The target is a peptide-binding protein from Comamonas.

Target sequence: MGVLWKAVAVLGLALGAAQAQAEFVSIAGKSVNVRQGPSTQHDVSWELSKGYPMKVTQKRGNWLKVRDFEGELGWVYRPLTGKQAHHIVKAPKANMRTGPGTQYKKVASFEQYDLLKTLDKKNGWVKGQASNGKTGWISKKLLWGW

Starting minibinder sequence: MDERVKEFVARRATAEQLESILSRKQGGPPARIREMDDPEEKRRAYVELVQRSNSPSLARALAEAADAAAQ

Modelled complex:
């Protein structure tokens, strides 16, 4: 009884997975409706403040489907969004420091949902500007955004 | 969300309690609901928002409110 052998020439293909780059937007209007669908005829689920960061998951004309740091989905009108980078505090508390490290003096404290304009990033730290104009460094793991 | 918390939301929570919890998100619930005159209509609209939300922080706040109400 013979066994047939097939010679298998294995061509090693390096399959590079194309990583979709996350596209962030932030709310640019004072108070912007988040709707259940891509038109003004869809119900509003939330109103979001200027600087609220979101990831874009889908586009339909002038409407963006977006997801926030908690996985909430909705549709926003694209002209009411912007590209100014922001972070939201995702942790219950976040300390702001004079520099990018735990060795630096604490100068403020923030709560979950507080918004920060992104000014700089360094080695797992974000320099942000609060709504009252105060600036400083916060650990990136306490934040969500870009 | 725990069945005890779901019952609290559906049957015991007031519109004021739900609005306070939902307003933690920057901006908060829509003006259409906030400006409703009828407290029971407003409460039902807020319950619908809560039931659609996947927010872990809202779930924790609701659980805390349910625990407080049970004492």
């Amino acid at each position: 009884m013979g066994v047939l052998w097939k010679a298998v020439a294995v061509l090693g293909l390096a399959l590079g997975a194309a990583q979709a780059q996350a596209e962030f937007v932030s709310i640019a209007g004072k108070s912007v409706n988040v709707r259940q669908g891509p038109s003004t005829q869809h119900d509003v689920s939330w109103e979001l403040s200027k600087g609220y960061p979101m990831k874009v998951t889908q586009k339909r004309g002038n409407w963006l489907k977006v997801r926030d740091f908690e996985g909430e989905l909705g549709w926003v009108y694209r002209p009411l969004t912007g590209k100014q980078a922001h972070h939201i505090v995702k942790a219950p508390k976040a300390n702001m420091r004079t520099g990018p490290g735990t060795q630096y003096k604490k100068v403020a404290s923030f709560e979950q949902y507080d918004l920060l304009k992104t000014l700089d990033k360094k080695n797992g730290w974000v320099k942000g500007q609060a709504s009252n104009g105060k600036t400083g460094w916060i650990s990136k793991k306490l934040l969500w955004g870009w | 969300m725990d069945e005890r918390v779901k019952e609290f939301v559906a049957r015991r929570a007031t519109a004021e309690q739900l609005e306070s919890i939902l307003s933690r998100k920057q901006g908060g619930p829509p003006a259409r609901i906030r400006e409703m005159d009828d407290p029971e209509e407003k409460r039902r609209a807020y319950v619908e928002l809560v039931q659609r939300s996947n927010s872990p922080s809202l779930a924790r706040a609701l659980a805390e409110a349910a625990d407080a109400a049970a004492q």

All structures and binding outcomes here are computed predictions, not measurements.

## Mutant 1: K25L

Q: Is it correct to say that K25L outperforms the starting design in predicted binding?

A: Incorrect; it falls far short. The binder's K25, in a loop, lies against target W46, L48, Y52 and Y113, hydrogen-bonds to Y52 and forms a salt bridge with D68. With leucine, the binder cannot be placed reliably. Leucine keeps some hydrophobic character but has no charged tip, which probably matters here.

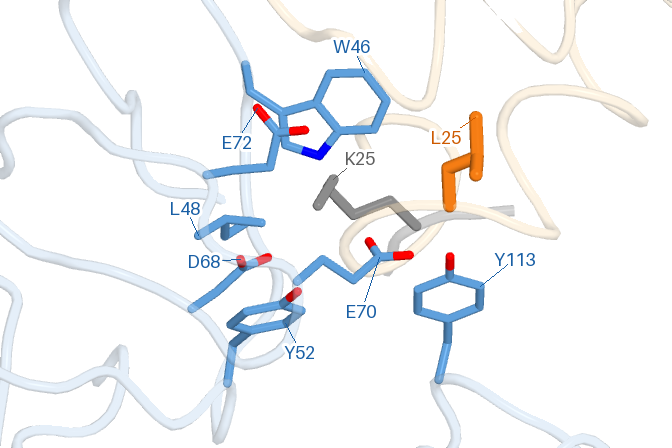
K25L near target W46, Y52, D68 and Y113, with the old side chain gray, the new one orange and target residues blue. Only one of the repeated predictions is pictured each time, with dashes for its possible hydrogen bonds; some don't hold up in repeat predictions, and the text doesn't count them.

## Mutant 2: G28R/R52L

Q: Judge G28R/R52L: does predicted binding drop?

A: No, it climbs, and this becomes the working design. The binder's loop residue 28 keeps its backbone hydrogen bond with target E47, and arginine adds a salt bridge to it. In helix 4, L52 gives up the arginine's contact with target Q36 and hydrogen bond to S45, and only grazes the surface.

Elsewhere, binder R24 gains a salt bridge with target E70, while binder K25 leaves target W46, L48 and Y52 and pairs with E111 and D114. This matching of charges may help, but neither swap can be credited alone.

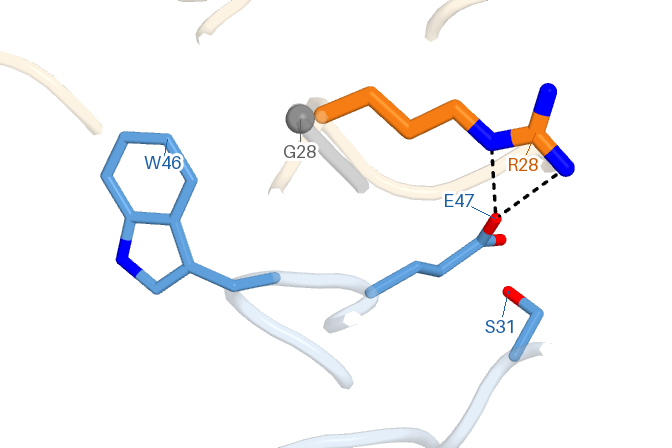
G28R with target S31, W46 and E47.

## Mutant 3: R32Y/S53Y

Q: Tell me plainly whether R32Y/S53Y helps or harms predicted binding.

A: Harms. Binder position 32, in helix 3, only brushes the target around D43 with either side chain. In the loop after helix 4, binder S53 hydrogen-bonds to target E72, whereas tyrosine bonds to the backbone of target S45. Binder L22 also loses contact with target W46. The ring may be too bulky for the serine's place, though the swaps are not separated.

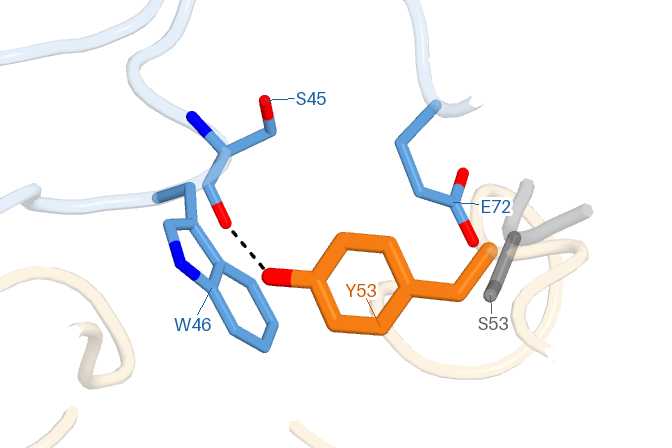
S53Y with target S45, W46 and E72.

## Mutant 4: L22A/Q26M

Q: Is it correct that L22A/Q26M is predicted to outperform the working design?

A: Incorrect; it does far worse, with no dependable pose. The binder's L22, in helix 2, rests on target W46. Its loop residue Q26 bonds to target S49 and the backbone of Y113, and lies against Y52, Y113 and L115. Alanine shortens a hydrophobic side chain and methionine removes a polar amide; either could be responsible.

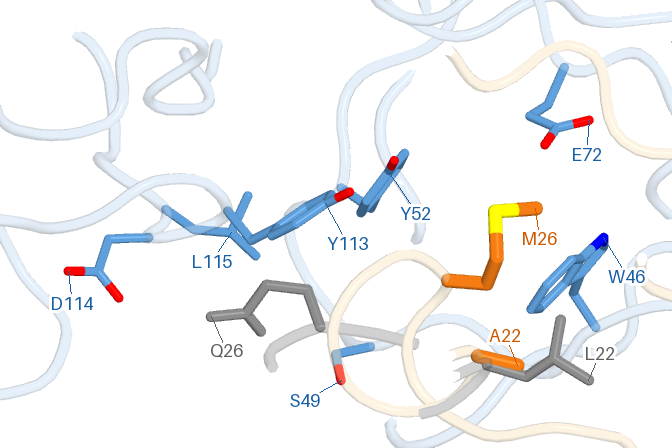
L22A/Q26M laid onto the earlier pose, with target W46, S49, Y52, Y113 and L115.

## Mutant 5: K25Q/L52K

Q: Judge K25Q/L52K: does modelled binding drop?

A: Yes, steeply, and the binder's placement becomes uncertain. Glutamine is polar but neutral, so it cannot reproduce binder K25's salt bridges with target E111 and D114. Binder L52 makes little contact to begin with, so the lost charge is the likelier cause.

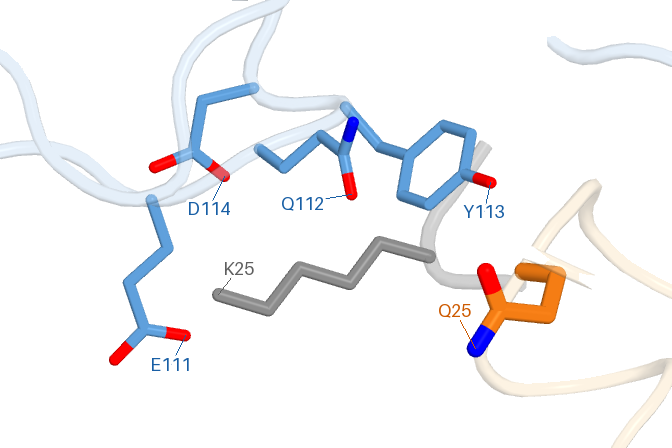
K25Q laid onto the earlier pose, with target E111, Y113 and D114.

## Mutant 6: K25L/N54G

Q: Plainly, does K25L/N54G help or harm predicted binding?

A: Harms, severely; no trustworthy complex emerges. Leucine again removes the charge at binder position 25. The binder's N54 bonds to target E72 through its backbone, which glycine could still do, though it may loosen the loop. K25L alone was very damaging in the starting design and could account for this result.

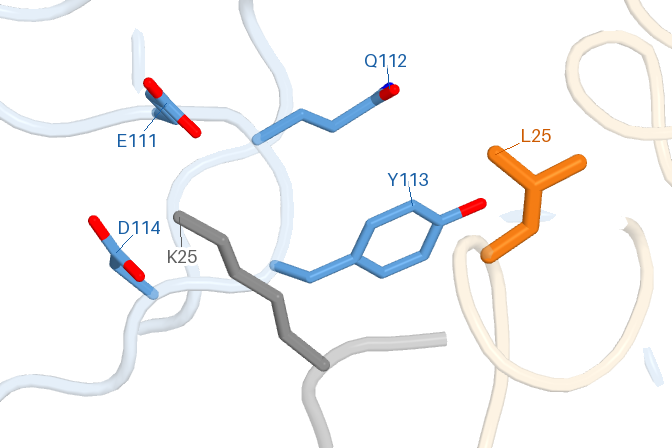
K25L laid onto the earlier pose, with target E111, Y113 and D114.

## Mutant 7: L22F/K25A

Q: Is it correct to expect L22F/K25A to bind better than the working design?

A: Incorrect; it is predicted to be much worse and has no reliable pose. Phenylalanine brings a larger, rigid ring to where binder L22 meets target W46, and alanine removes the lysine that reaches target E111 and D114. Crowding and lost charge are both plausible causes.

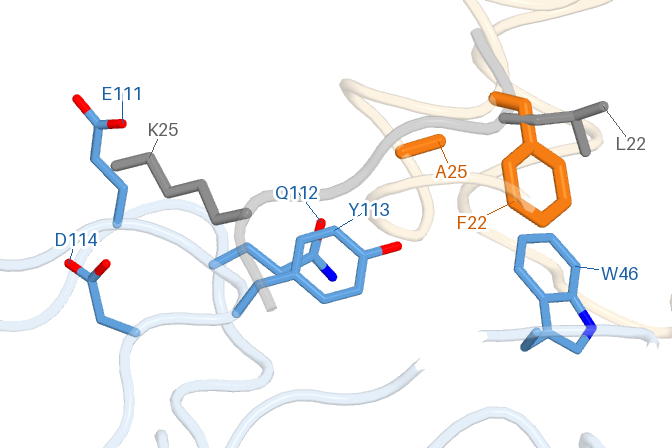
L22F/K25A laid onto the earlier pose, with target W46, E111 and D114.

## Mutant 8: P30M

Q: Judge P30M: does computed binding drop?

A: Yes, sharply. The binder's P30 sits just before helix 3, against target V44 and S45, and with methionine no convincing pose is found. Methionine is also hydrophobic, so the proline's compact shape and restraint on the backbone are probably what count.

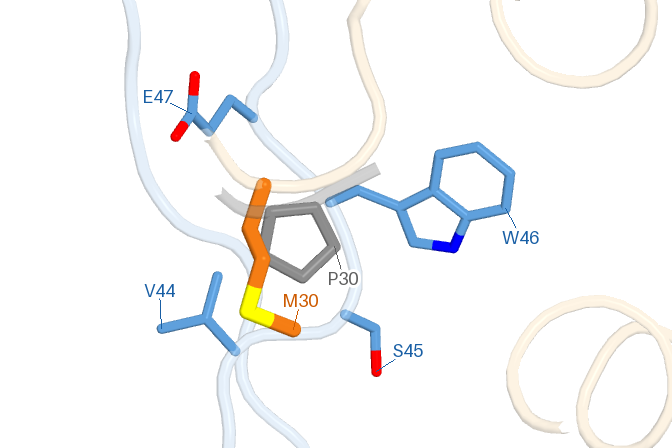
P30M with target V44, S45, W46 and E47.

## Mutant 9: Q26L/S57W

Q: Does Q26L/S57W help or harm predicted binding?

A: Harms, by a wide margin. Binder L26 keeps the backbone bonds to target S49 but loses the hydrogen bond to the backbone of target Y113. In helix 5, binder W57 leans on target E70 in place of the serine's hydrogen bonds to E70 and Y113. Binder S55 also loses its hydrogen bond to target E70, and binder P56 its contact there. Hydrophobic bulk seems a poor substitute for these polar links, though the blame cannot be divided.

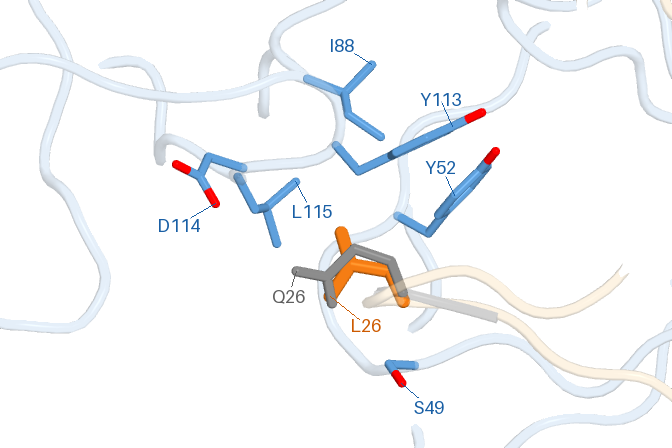
Q26L with target S49, Y52, Y113 and L115.

## Mutant 10: L22F/R34E

Q: Is it correct to say that L22F/R34E improves predicted binding?

A: Incorrect; it underperforms badly, and the pose is unresolved. The binder's R34, in helix 3, forms a salt bridge with target E47, so glutamate would turn attraction into repulsion. Phenylalanine at binder position 22, beside target W46, may add to the damage.

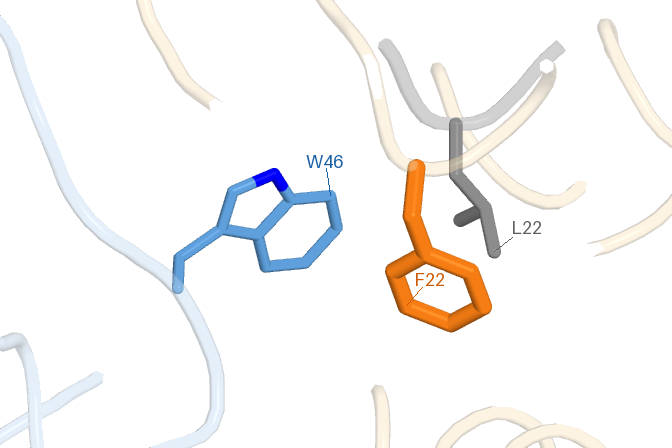
L22F with target W46.

## Mutant 11: K25N/L52H

Q: Judge K25N/L52H: does predicted binding drop?

A: Yes, heavily, leaving no credible placement. Asparagine is shorter than binder K25 and has no charge to offer target E111 and D114. Histidine replaces the binder's lightly engaged L52, and its effect is not isolated. The result fits a need for a long, positive side chain at binder position 25.

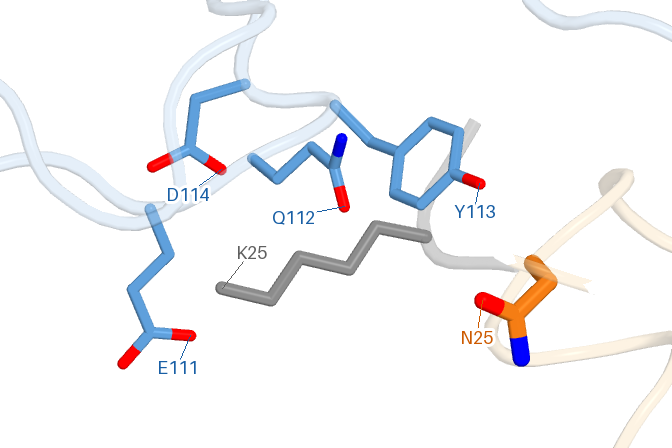
K25N laid onto the earlier pose, with target E111, Y113 and D114.

## Mutant 12: R28L

Q: Tell me plainly whether R28L helps or harms modelled binding.

A: Neither, really, so the working design keeps R28. Leucine loses the salt bridge with target E47 but preserves the backbone hydrogen bond, and binder Q26 gains contact with target S49. The salt bridge appears dispensable, so it is unlikely to explain the gain from G28R/R52L by itself.

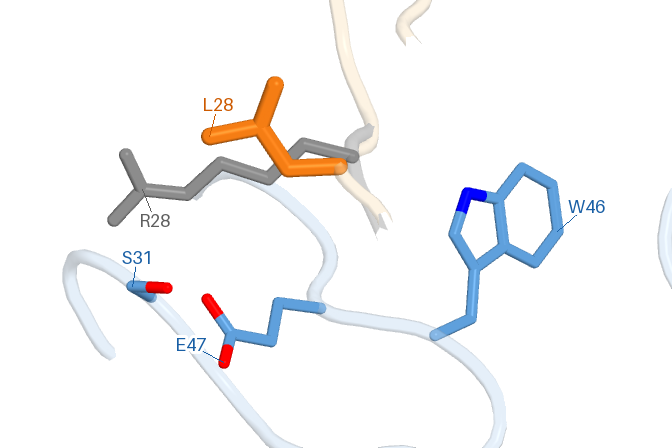
R28L with target S31, W46 and E47.

## Mutant 13: L22F/S53Y

Q: Is it correct that L22F/S53Y beats the working design in predicted binding?

A: Incorrect; it trails far behind, without a settled pose. Aromatic rings replace binder L22, against target W46, and binder S53, which hydrogen-bonds to target E72. Both swaps have appeared in other weaker mutants, but never alone, so crowding at either site remains an inference.

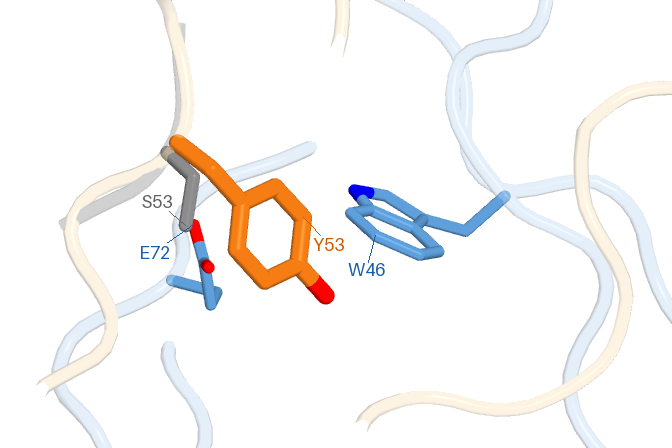
S53Y laid onto the earlier pose, with target W46 and E72.

## Mutant 14: P29K

Q: Judge P29K: does computed binding drop?

A: Yes, greatly, and the binder can no longer be positioned with confidence. Its P29 only skims target S45, W46 and E47, so direct contacts do not explain the loss. The proline may shape the loop so that its neighbours meet the target.

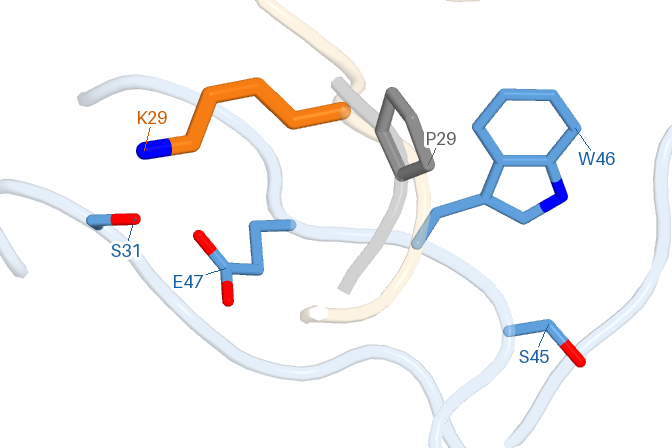
P29K laid onto the earlier pose, with target S45, W46 and E47.

## Mutant 15: R28T/R34Y

Q: Plainly, does R28T/R34Y help or harm predicted binding?

A: Harms, and greatly; the pose becomes unreliable. Both binder arginines form salt bridges with target E47, which neither replacement can do. Since R28L is tolerated, suspicion falls on losing R34 or both charges together, although branched threonine might also strain the loop.

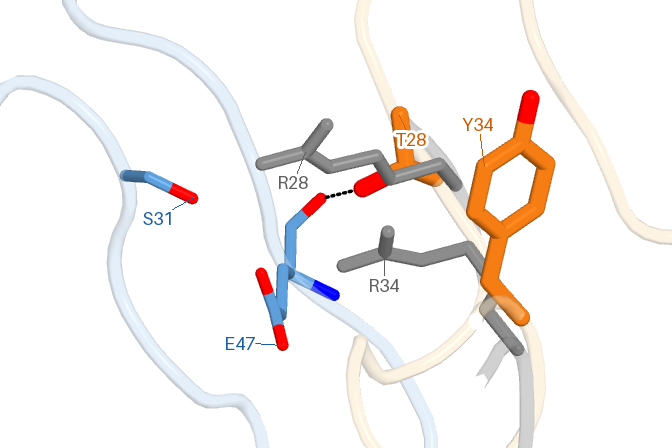
R28T/R34Y with target S31 and E47.

## Mutant 16: S55A

Q: Is it correct to say that S55A outperforms the working design in predicted binding?

A: Correct, and it is carried forward. In the binder's loop before helix 5, alanine loses the serine's hydrogen bond to target E70 but still sits against target E70 and E72 and keeps the backbone bond to E72. No new contact explains the gain. Perhaps the hydroxyl's bond does not repay the cost of shedding water.

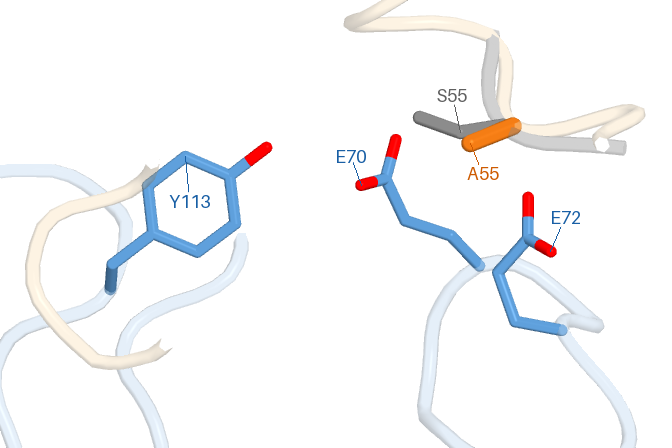
S55A with target E70, E72 and Y113.

## Mutant 17: Q26N

Q: Judge Q26N: does predicted binding drop?

A: No, it climbs, and N26 joins the working design. The shorter amide keeps the backbone pairing with target S49, the bond to the backbone of Y113 and the contact with L115. It moves off target Y52 and the body of Y113, and its side chain now bonds to S49. Binder R24 gains a hydrogen bond to target Y113, and binder K25 settles against that tyrosine. The smaller residue may let the loop seat more closely.

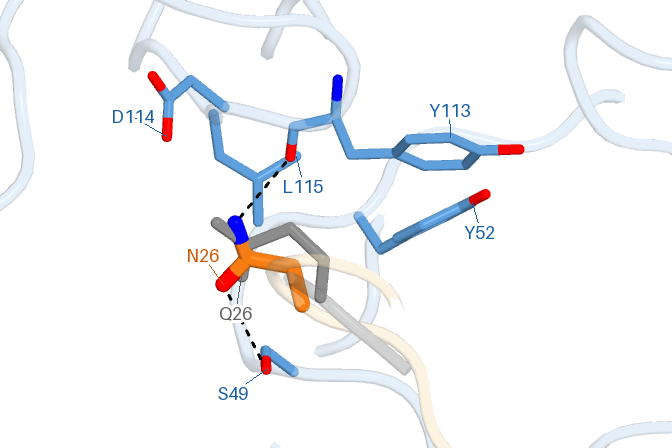
Q26N with target S49, Y52, Y113 and L115.

## Mutant 18: N26R

Q: Tell me plainly whether N26R helps or harms modelled binding.

A: Harms, so N26 stays. The binder's new arginine gains a salt bridge with target D114 and reaches Y52 and Y113, but loses the side-chain bonds to S49 and the backbone of Y113. Binder K25 also lifts off target Y113. A short amide apparently suits this spot better than extra charge.

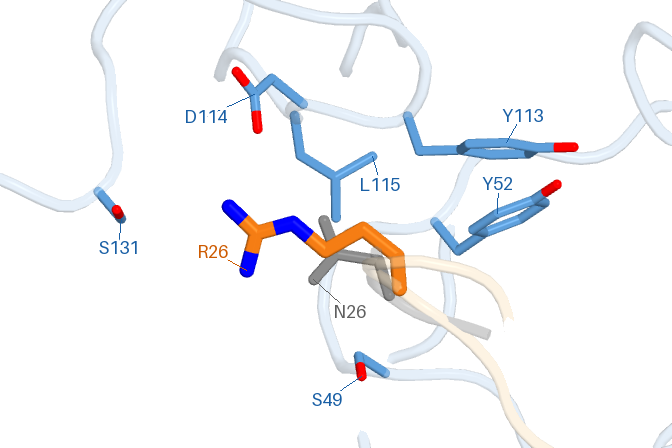
N26R with target S49, Y52, Y113, D114 and L115.

## Mutant 19: R24Q

Q: Is it correct that R24Q is predicted to outperform the working design?

A: Incorrect; performance is on par, and R24 is kept. Glutamine in this binder loop still lies against target Y113, but loses the hydrogen bond to it and the salt bridge with target E70. Those polar links seem to contribute little.

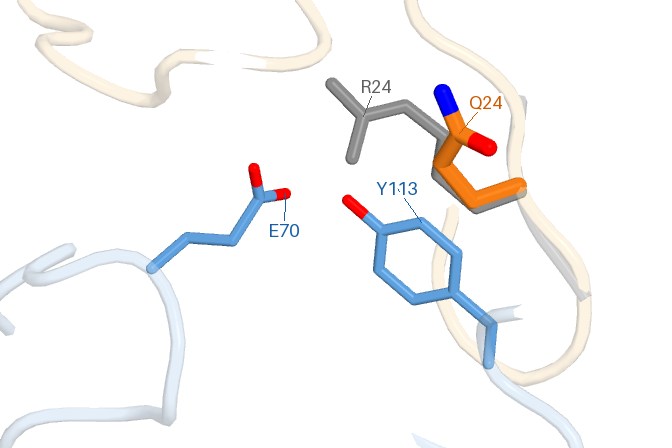
R24Q with target E70 and Y113.

## The resulting design

The best design carries Q26N/G28R/R52L/S55A. It is predicted to bind far better than the starting design, with a confidently modelled interface.

Final sequence: MDERVKEFVARRATAEQLESILSRKNGRPPARIREMDDPEEKRRAYVELVQLSNAPSLARALAEAADAAAQ

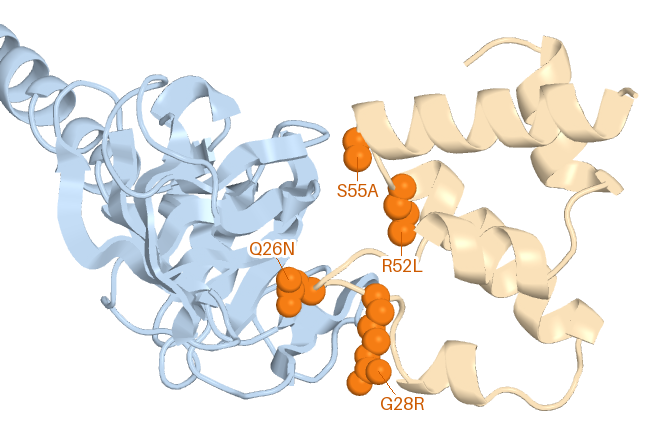
The final complex, with the target pale blue, the binder pale orange and the side chains that differ from the start as orange spheres.

## What this target wants

The predictions favor a binder loop whose backbone pairs with the target strand at E47 and S49. Within that loop they favor lysine at 25, facing target E111 and D114, a short amide at 26, and prolines at 29 and 30. Binder positions 24 and 28 are more forgiving, since each can lose its salt bridge with little predicted change.

Near target E70 and E72, the predictions favor small binder residues: alanine at 55 and, less certainly, serines at 53 and 57. Binder L22 against target W46 and binder R34 against target E47 also look worth keeping, though they were changed only alongside other swaps.

The changes to avoid, by these predictions, are a neutral residue at binder position 25, replacement of either loop proline and arginine at 26. Aromatic bulk at 22, 53 or 57, hydrophobic side chains at 26 and loss of the positive charge at 34 are also suspect, on the evidence of paired swaps.